# Varying a nanobody against a Chlamydia cyclo-ligase

The surface this nanobody covered on Chlamydia 5-formyltetrahydrofolate cyclo-ligase centred on a strand near the enzyme's C-terminus and spread over neighbouring loops and helices. It offered exposed backbone, several prolines and a few aromatic rings.

Target sequence: MTDPKIEKSALRKLFISIRRDLSEERKHEASSAVASFVRSFSKESVVLSFVSFNHEIDMQEANRILIQKCTLALPKIDQENLYPVLIPSIDDLISVVHPKDPFSKQTPISSDKITHVLVPGLAFDQQGYRLGYGHGFYDRWLAQHPYPSIRTIGIGYCEQKIDRLPQESHDIPLSQIYLC

Starting nanobody: EVQLVESGGGVVQPGGSLRLSCAASGFTFSTNIMYWYRQAAGIERELIASILNGGITYYVKSVKGRFTISRDNSENTMYLQMNSLRAEDTGLYYCAKQIPRFLYPSGPPQEPKYYWGQGTLVTVSS

A model of the two together, with the target as the first chain:
């Protein structure tokens, strides 16, 4: 193994194609499974979820369940930083905002209030590491908010499992991984 | 096999200092988040400090400013420098590493699990 960045780039290409080539039946099965999974969160949970992008597992139904069951936050990306914003009602969720679009009149939430972070990725390994798109938004956010009370859960298709990813010193391992 | 071995505990007077060590093996130390917990008699283990693989630290309020967590990745060792010790700091001190968990498709969210050392006793008494 030489440079982890080079290995990661090759793996990104591979897993992008794996995820893109999943059947519509598999995508539907996975979105239904993640919706069922989030029903087990408590009313006291404050969940930073995500809006699905680039063939990510479809979180639309899961996010509807989360907002009704607990407190939902979604990420706003501003330049190189991720900022959690509260989604206070179903109407706000139905007005889906692309992750790259700025949220006008959004209420930020203090990171120490967040109990769970649902983290997308291209691949997940046995050691809790995630392969992201190379922008480092989640790794930087987790490093800036190193609160052990935050439960990190990687979310993806079972086809995104790999035994071992190349690791870099800034990669933040996740505590839990849910693949469906 | 993951092993965590704490050392450096002892008896000290209030206001004193101790330095704890945690020797780690059986995993890639430099890429893992490491934790210090303590347990006073009759109380559940409580987190006191953590250190990310990049060196960023976290402290609970009761120890912030008095304790310093650090790591030496070349020696696979984590440290806890404890200054201005108080009677309420008495307890068994553990180092810990999280066990990553794969959840089954229909399983509920679970509490994190840890590998624990056996602990090192710190007694602060006048």
């Amino acid at each position: 193994m030489t440079d982890p960045k080079i290995e990661k780039s090759a793996l990104r290409k591979l897993f992008i194609s794996i995820r893109r080539d999943l059947s519509e039946e598999r995508k539907h099965e996975a979105s239904s499974a993640v919706a069922s999974f989030v029903r087990s969160f408590s009313k006291e949970s404050v969940v930073l979820s995500f809006v699905s992008f680039n063939h990510e597992i479809d979180m639309q139904e899961a996010n509807r369940i989360l907002i009704q069951k607990c407190t939902l936050a979604l990420p706003k990306i501003d330049q190189e930083n991720l900022y959690p914003v509260l989604i206070p009602s179903i109407d706000d969720l139905i007005s889906v905002v692309h992750p790259k679009d700025p949220f006008s009149k959004q209420t930020p939430i203090s990171s120490d209030k967040i109990t769970h972070v649902l983290v997308p990725g291209l691949a997940f390994d046995q050691q809790g590491y995630r392969l992201g798109y190379g922008h480092g938004f989640y790794d930087r956010w987790l490093a800036q908010h190193p609160y052990p009370s935050i439960r990190t859960i990687g979310i993806g298709y079972c086809e995104q499992k790999i035994d071992r990813l190349p690791q870099e010193s800034h990669d933040i391992p996740l505590s839990q991984i849910y693949l469906c | 096999e993951v092993q965590l071995v704490e050392s450096g505990g002892g008896v000290v007077q209030p206001g004193g200092s101790l330095r704890l060590s945690c020797a780690a093996s059986g995993f890639t130390f430099s890429t893992n988040i490491m934790y210090w917990y303590r347990q006073a008699a009759g109380i559940e283990r409580e987190l006191i400090a953590s250190i990310l693989n990049g060196g960023i630290t976290y402290y609970v309020k009761s120890v912030k400013g008095r304790f310093t967590i650090s790591r030496d990745n070349s020696e696979n060792t984590m440290y806890l420098q404890m200054n201005s010790l108080r009677a309420e700091d008495t307890g068994l001190y553990y180092c810990a590493k999280q066990i990553p968990r794969f959840l089954y498709p229909s399983g509920p969210p679970q509490e994190p699990k840890y590998y624990w050392g056996q602990g090192t006793l710190v007694t602060v008494s006048s």

Residues are numbered sequentially along each chain, without an antibody scheme. Initially, the nanobody's third binding loop, CDR3, paired with the target strand around I177, while CDR1 and CDR2 mostly met adjacent loops. All structures and effects here came from computational prediction, not measurement. Each design was built on and compared with the working design, the best one up to that point.

## Design 1: L52N

The nanobody's L52, in CDR2, rested against target A143 and P146. Changing it to asparagine weakened the modelled interaction, and leucine stayed. No reliable pose emerged, so lost hydrophobic packing is only a possible explanation.

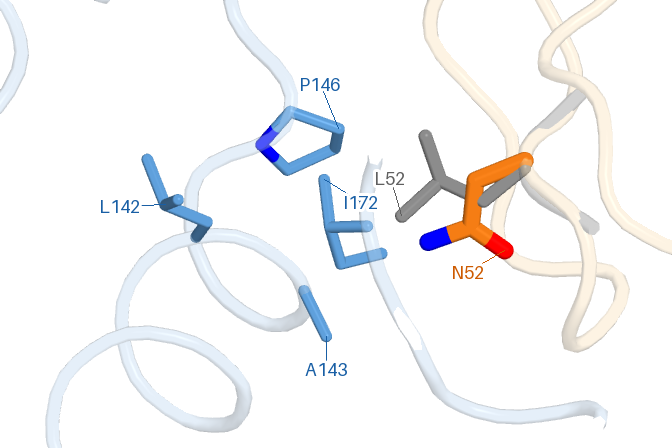
L52N near target A143 and P146, with the old side chain gray, the new one orange and target residues blue. In every panel, a dashed line is a polar contact in that particular model; a bond that most other predictions lack is treated as absent in the text.

## Design 2: P105A

Alanine replaced P105 in CDR3, whose backbone hydrogen-bonded to target Y178. The modelled interaction became much weaker, and the mutation was dropped. The complex could not be placed with confidence. Alanine could in principle make the same bond, which suggests that proline's ring helped shape the loop.

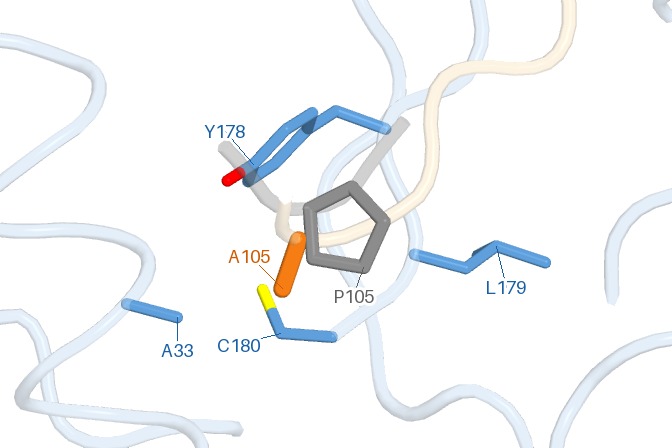
P105A beside target A33, Y178, L179 and C180.

## Design 3: I33T

In CDR1, I33 lay against target P173. With threonine there, the modelled interaction weakened, so isoleucine remained. The new geometry was uncertain, but a smaller, more polar side chain would plausibly cover the proline ring less well.

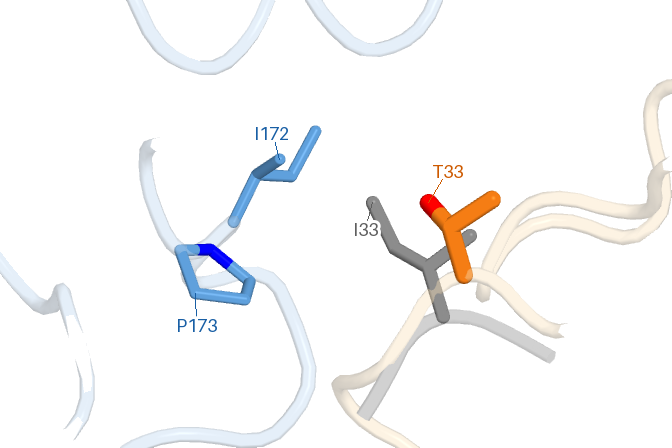
I33T beside target I172 and P173.

## Design 4: Y58N

Y58 in CDR2, which spanned target P146, Y147 and P148, became asparagine. The result was a far weaker modelled interaction, and tyrosine was kept. There was no dependable pose to inspect, though asparagine probably lacked the broad face needed to cover this ring-rich stretch.

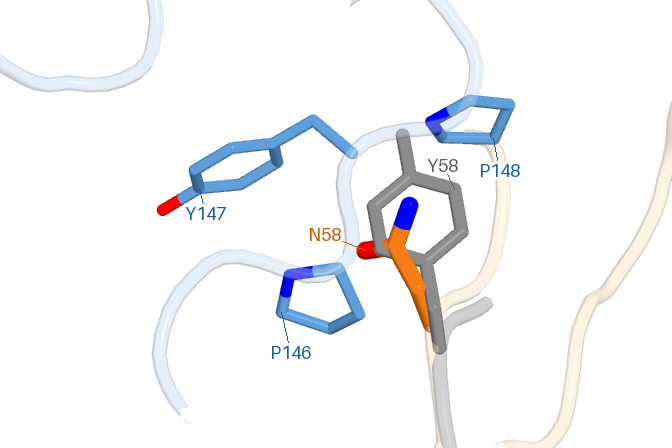
Y58N alongside target P146, Y147 and P148.

## Design 5: P100V

Valine replaced P100 in CDR3, which touched target Q127 and G128. The modelled interaction grew much stronger, and this became the working design.

V100 kept both contacts and also reached target Q176 and I177. Nearby, the nanobody's R101 met target Q176 and its Y104 met target Y178 and C180, although its F102 left target D125. Valine favours extended backbones, so it may have helped CDR3 settle along the target strand.

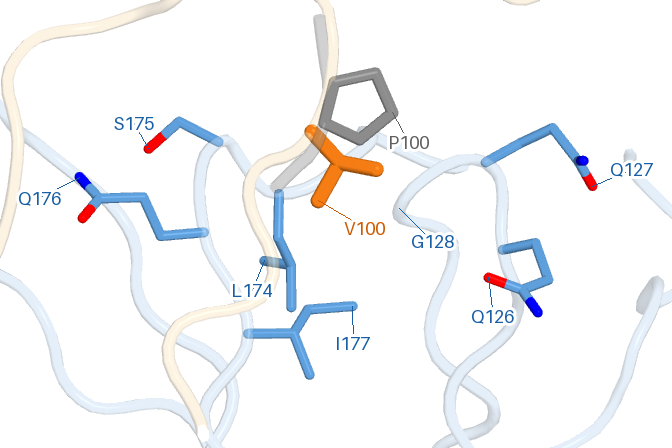
P100V among target Q127, G128, Q176 and I177.

## Design 6: L52N

With V100 in place, asparagine again replaced the nanobody's L52, which still contacted target A143 and P146. The modelled interaction weakened, and the mutation was set aside. N52 hydrogen-bonded to the backbone of target A143, apparently too little compensation for leucine's nonpolar contacts.

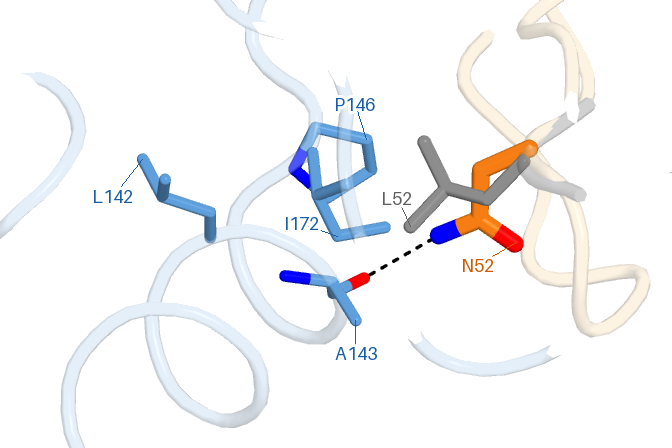
L52N near target L142, A143, P146 and I172.

## Design 7: G107E

G107 in CDR3, which only grazed target F37 and S40, became glutamate. This strengthened the modelled interaction, and E107 joined V100 in the working design.

The glutamate itself merely brushed target F37 and Y178. However, the nanobody's L103 gained a backbone hydrogen bond with target L179, and its Y104 exchanged contacts with target Y178 and C180 for a hydrogen bond to target K161. The benefit was probably indirect, with the loss of a flexible glycine shifting how the loop sat.

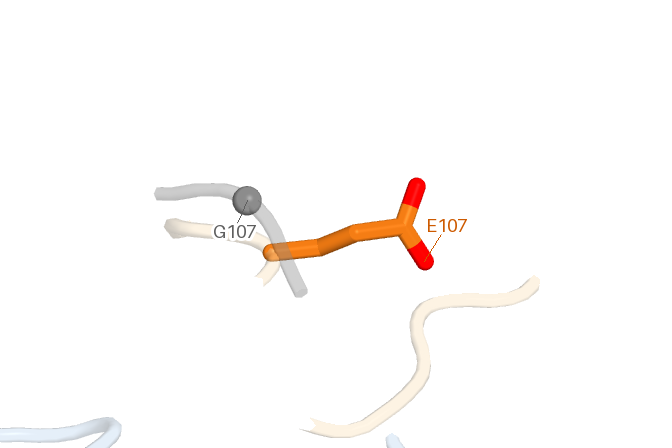
G107E, with no target residue close enough to be drawn.

## Design 8: I33L

The nanobody's I33, resting on target P173, was swapped for its isomer leucine. A weaker modelled interaction followed, and the working design stood. L33 hardly reached the proline, and hydrogen bonds from nanobody T31 to target Q167 and nanobody N53 to target D171 disappeared. Side-chain shape seemed to matter even at equal size.

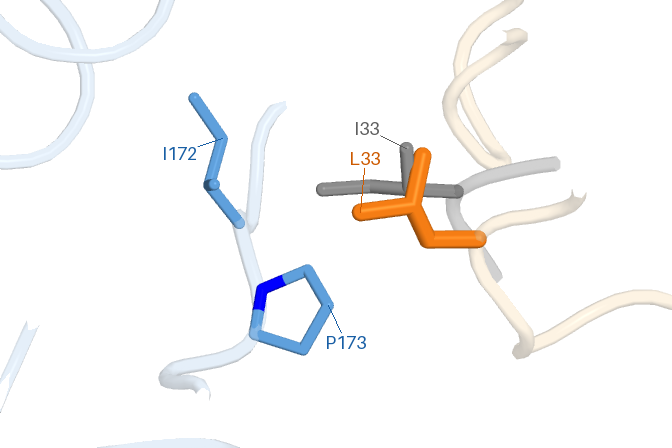
I33L next to target I172 and P173.

## Design 9: L52N

Asparagine was now tried alongside V100 and E107, replacing the nanobody's L52 against target A143 and P146. The modelled interaction was essentially unchanged, and leucine stayed. N52 again bonded to the backbone of target A143. The local contacts did not explain why the same exchange cost less in this background.

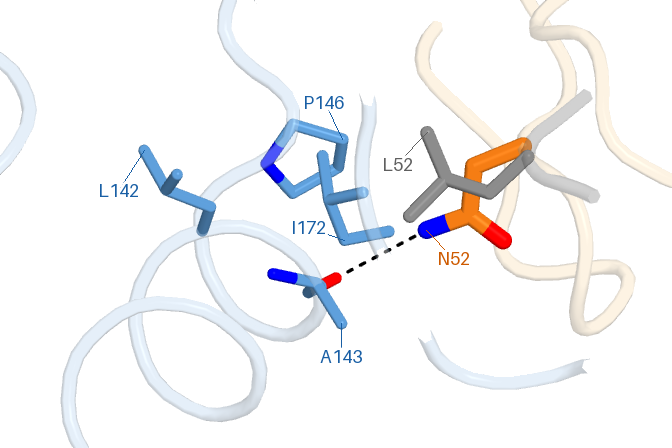
L52N with target L142, A143, P146 and I172.

## Design 10: T31A

T31 in CDR1 hydrogen-bonded to target Y129 and Q167, and its backbone made another bond to that tyrosine. Substituting alanine left the modelled interaction about as strong, and threonine was retained.

A31 kept the backbone bond and leaned on target Y129. The nanobody's N53 traded its bond to target S169 for one to Y129, while its V100 lost contact with the target strand. The new contacts may have offset the losses.

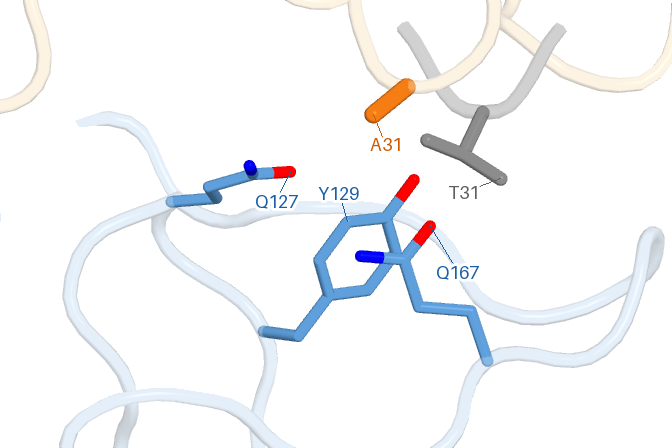
T31A near target Q127, Y129 and Q167.

## Design 11: Q98H

Histidine replaced Q98 in CDR3, which sat against target S175. The modelled interaction weakened sharply, so glutamine remained.

H98 kept that contact and added a hydrogen bond to the backbone of target L174. Contacts shifted further along CDR3: R101 left target Q176, and P109 exchanged target F41 for S40. The rigid ring may have disturbed the loop more than the extra bond could repay.

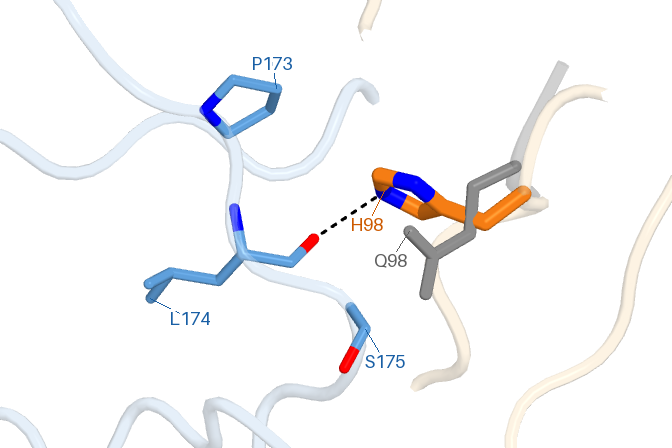
Q98H beside target P173, L174 and S175.

## Design 12: F102I

F102 in CDR3, nestled among target Q126, K161, I177 and L179, became isoleucine. The modelled interaction got weaker, and the mutation was not kept. Of those four partners, I102 reached only Q126 and L179, and the nanobody's V100 and R101 lost packing against the strand. Isoleucine was probably too small to fill the ring's space.

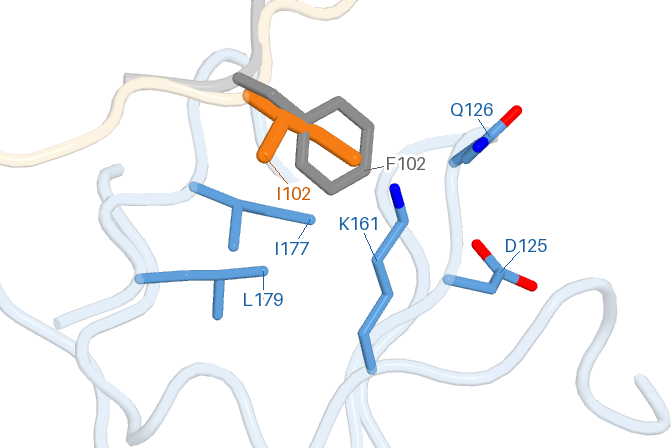
F102I among target Q126, K161, I177 and L179.

## Design 13: I33F

Phenylalanine took the place of the nanobody's I33 against target P173. This weakened the modelled interaction, leaving the working design as it was. F33 touched both I172 and P173 on the target, so the contacts alone did not explain the decline. Together with threonine and leucine, it suggested a preference for isoleucine's particular nonpolar shape.

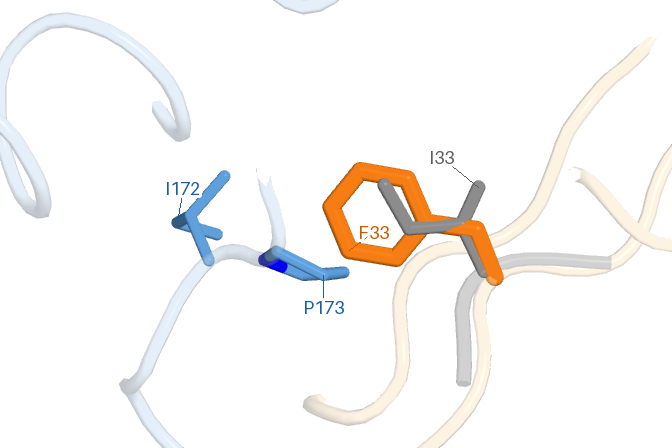
I33F alongside target I172 and P173.

## Design 14: T31P

The nanobody's T31, hydrogen-bonded to target Y129 and Q167, was changed to proline. The modelled interaction came out weaker, and threonine stayed.

P31 touched both residues and kept the backbone bond. In CDR2, however, L52 moved from target A143 and P146 to I172, and N53 lost its bond to target S169. Since alanine had been tolerated, proline's constrained backbone was a likelier cause than the missing hydroxyl.

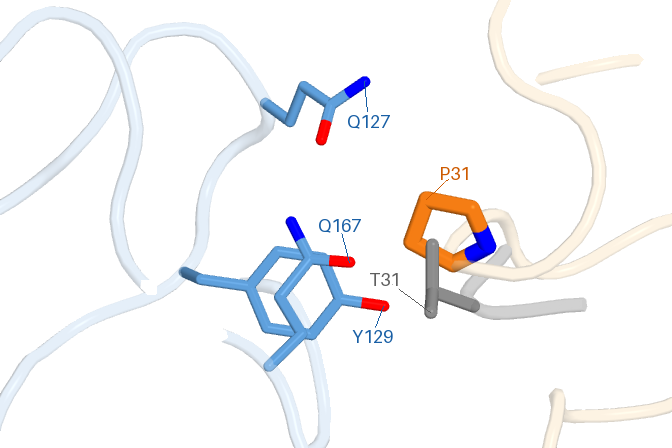
T31P near target Q127, Y129 and Q167.

## Design 15: N53L

N53 in CDR2 hydrogen-bonded to the target backbone at S169 and D171. Leucine there made the modelled interaction far weaker and was discarded. L53 only skimmed those residues and target Y129. Though similar in size to asparagine, its side chain cannot hydrogen-bond, which probably left the target loop's polar groups without a partner.

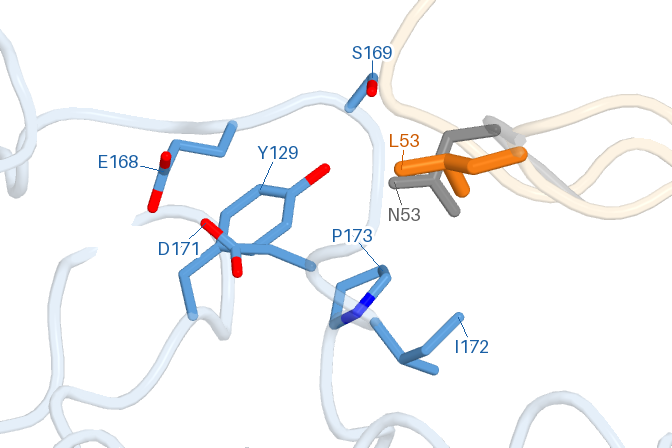
N53L facing target Y129, S169 and D171.

## Design 16: L103T

Threonine replaced L103 in CDR3, whose side chain met target F37, Q176 and Y178 while its backbone paired with target I177 and L179. The modelled interaction was much weaker, so leucine was retained.

T103 preserved the pairing and hydrogen-bonded to target Q176, but lost contact with both aromatic rings. The nanobody's V100 also slipped off the strand. Backbone pairing apparently needed the support of a larger hydrophobic side chain.

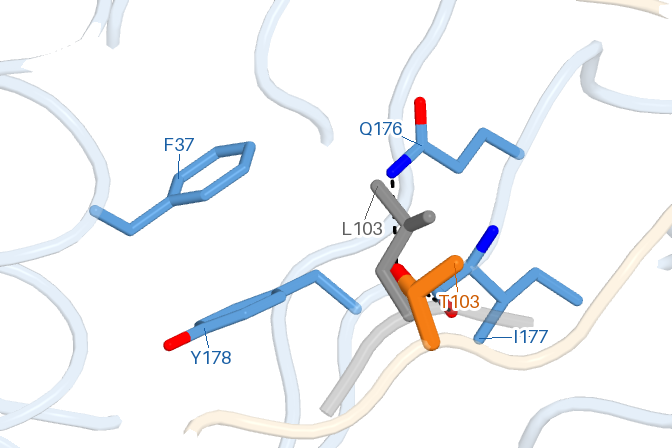
L103T among target F37, Q176, I177 and Y178.

## Design 17: P112E

P112 in CDR3, lying against target R151, became glutamate. The modelled interaction weakened greatly, and proline stayed.

E112 still touched the arginine but formed no salt bridge, and the nanobody's V100 and R101 lost contact with target Q176. The arginine already had a partner in the nanobody's E111, so a second acid probably offered little while sacrificing proline's rigidity.

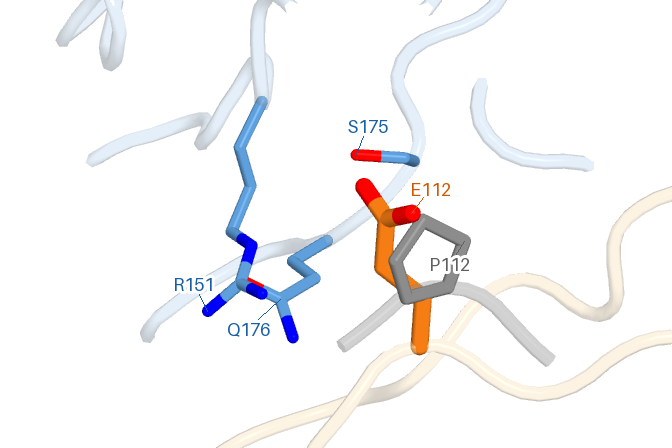
P112E near target R151, S175 and Q176.

## The final design: P100V and G107E

The best design carried P100V and G107E. Its interface was confidently predicted, and its modelled interaction was much stronger than the starting nanobody's.

Final sequence: EVQLVESGGGVVQPGGSLRLSCAASGFTFSTNIMYWYRQAAGIERELIASILNGGITYYVKSVKGRFTISRDNSENTMYLQMNSLRAEDTGLYYCAKQIVRFLYPSEPPQEPKYYWGQGTLVTVSS

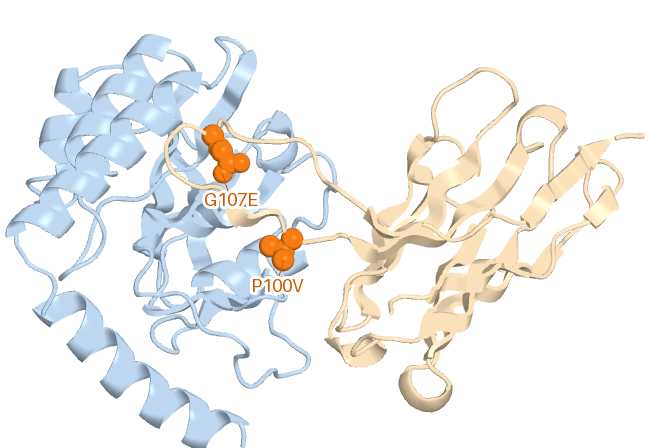
The final complex, with the target pale blue, the nanobody pale orange and the P100V and G107E side chains as orange spheres.

## What this target wants from a binder

The predictions favoured a CDR3 whose R101 and L103 paired backbone to backbone with target S175, I177 and L179. Hydrophobic side chains supported that pairing: valine at nanobody position 100, an aromatic ring at 102 and leucine at 103. Around them, the preferred loop had glutamine at 98, prolines at 105 and 112, and glutamate over glycine at 107.

Elsewhere on the nanobody, the predictions favoured isoleucine at 33 against target P173, asparagine at 53 for exposed target backbone, and tyrosine at 58 over target Y147 and P148. Leucine was the safer choice at nanobody position 52, while 31 accepted threonine or alanine but did worse with proline.

They argued against shrinking the main hydrophobic anchors, removing the amide at 53 or replacing the prolines at 105 and 112. An added hydrogen bond at 52, 98 or 103 brought no predicted gain when existing packing was lost with it.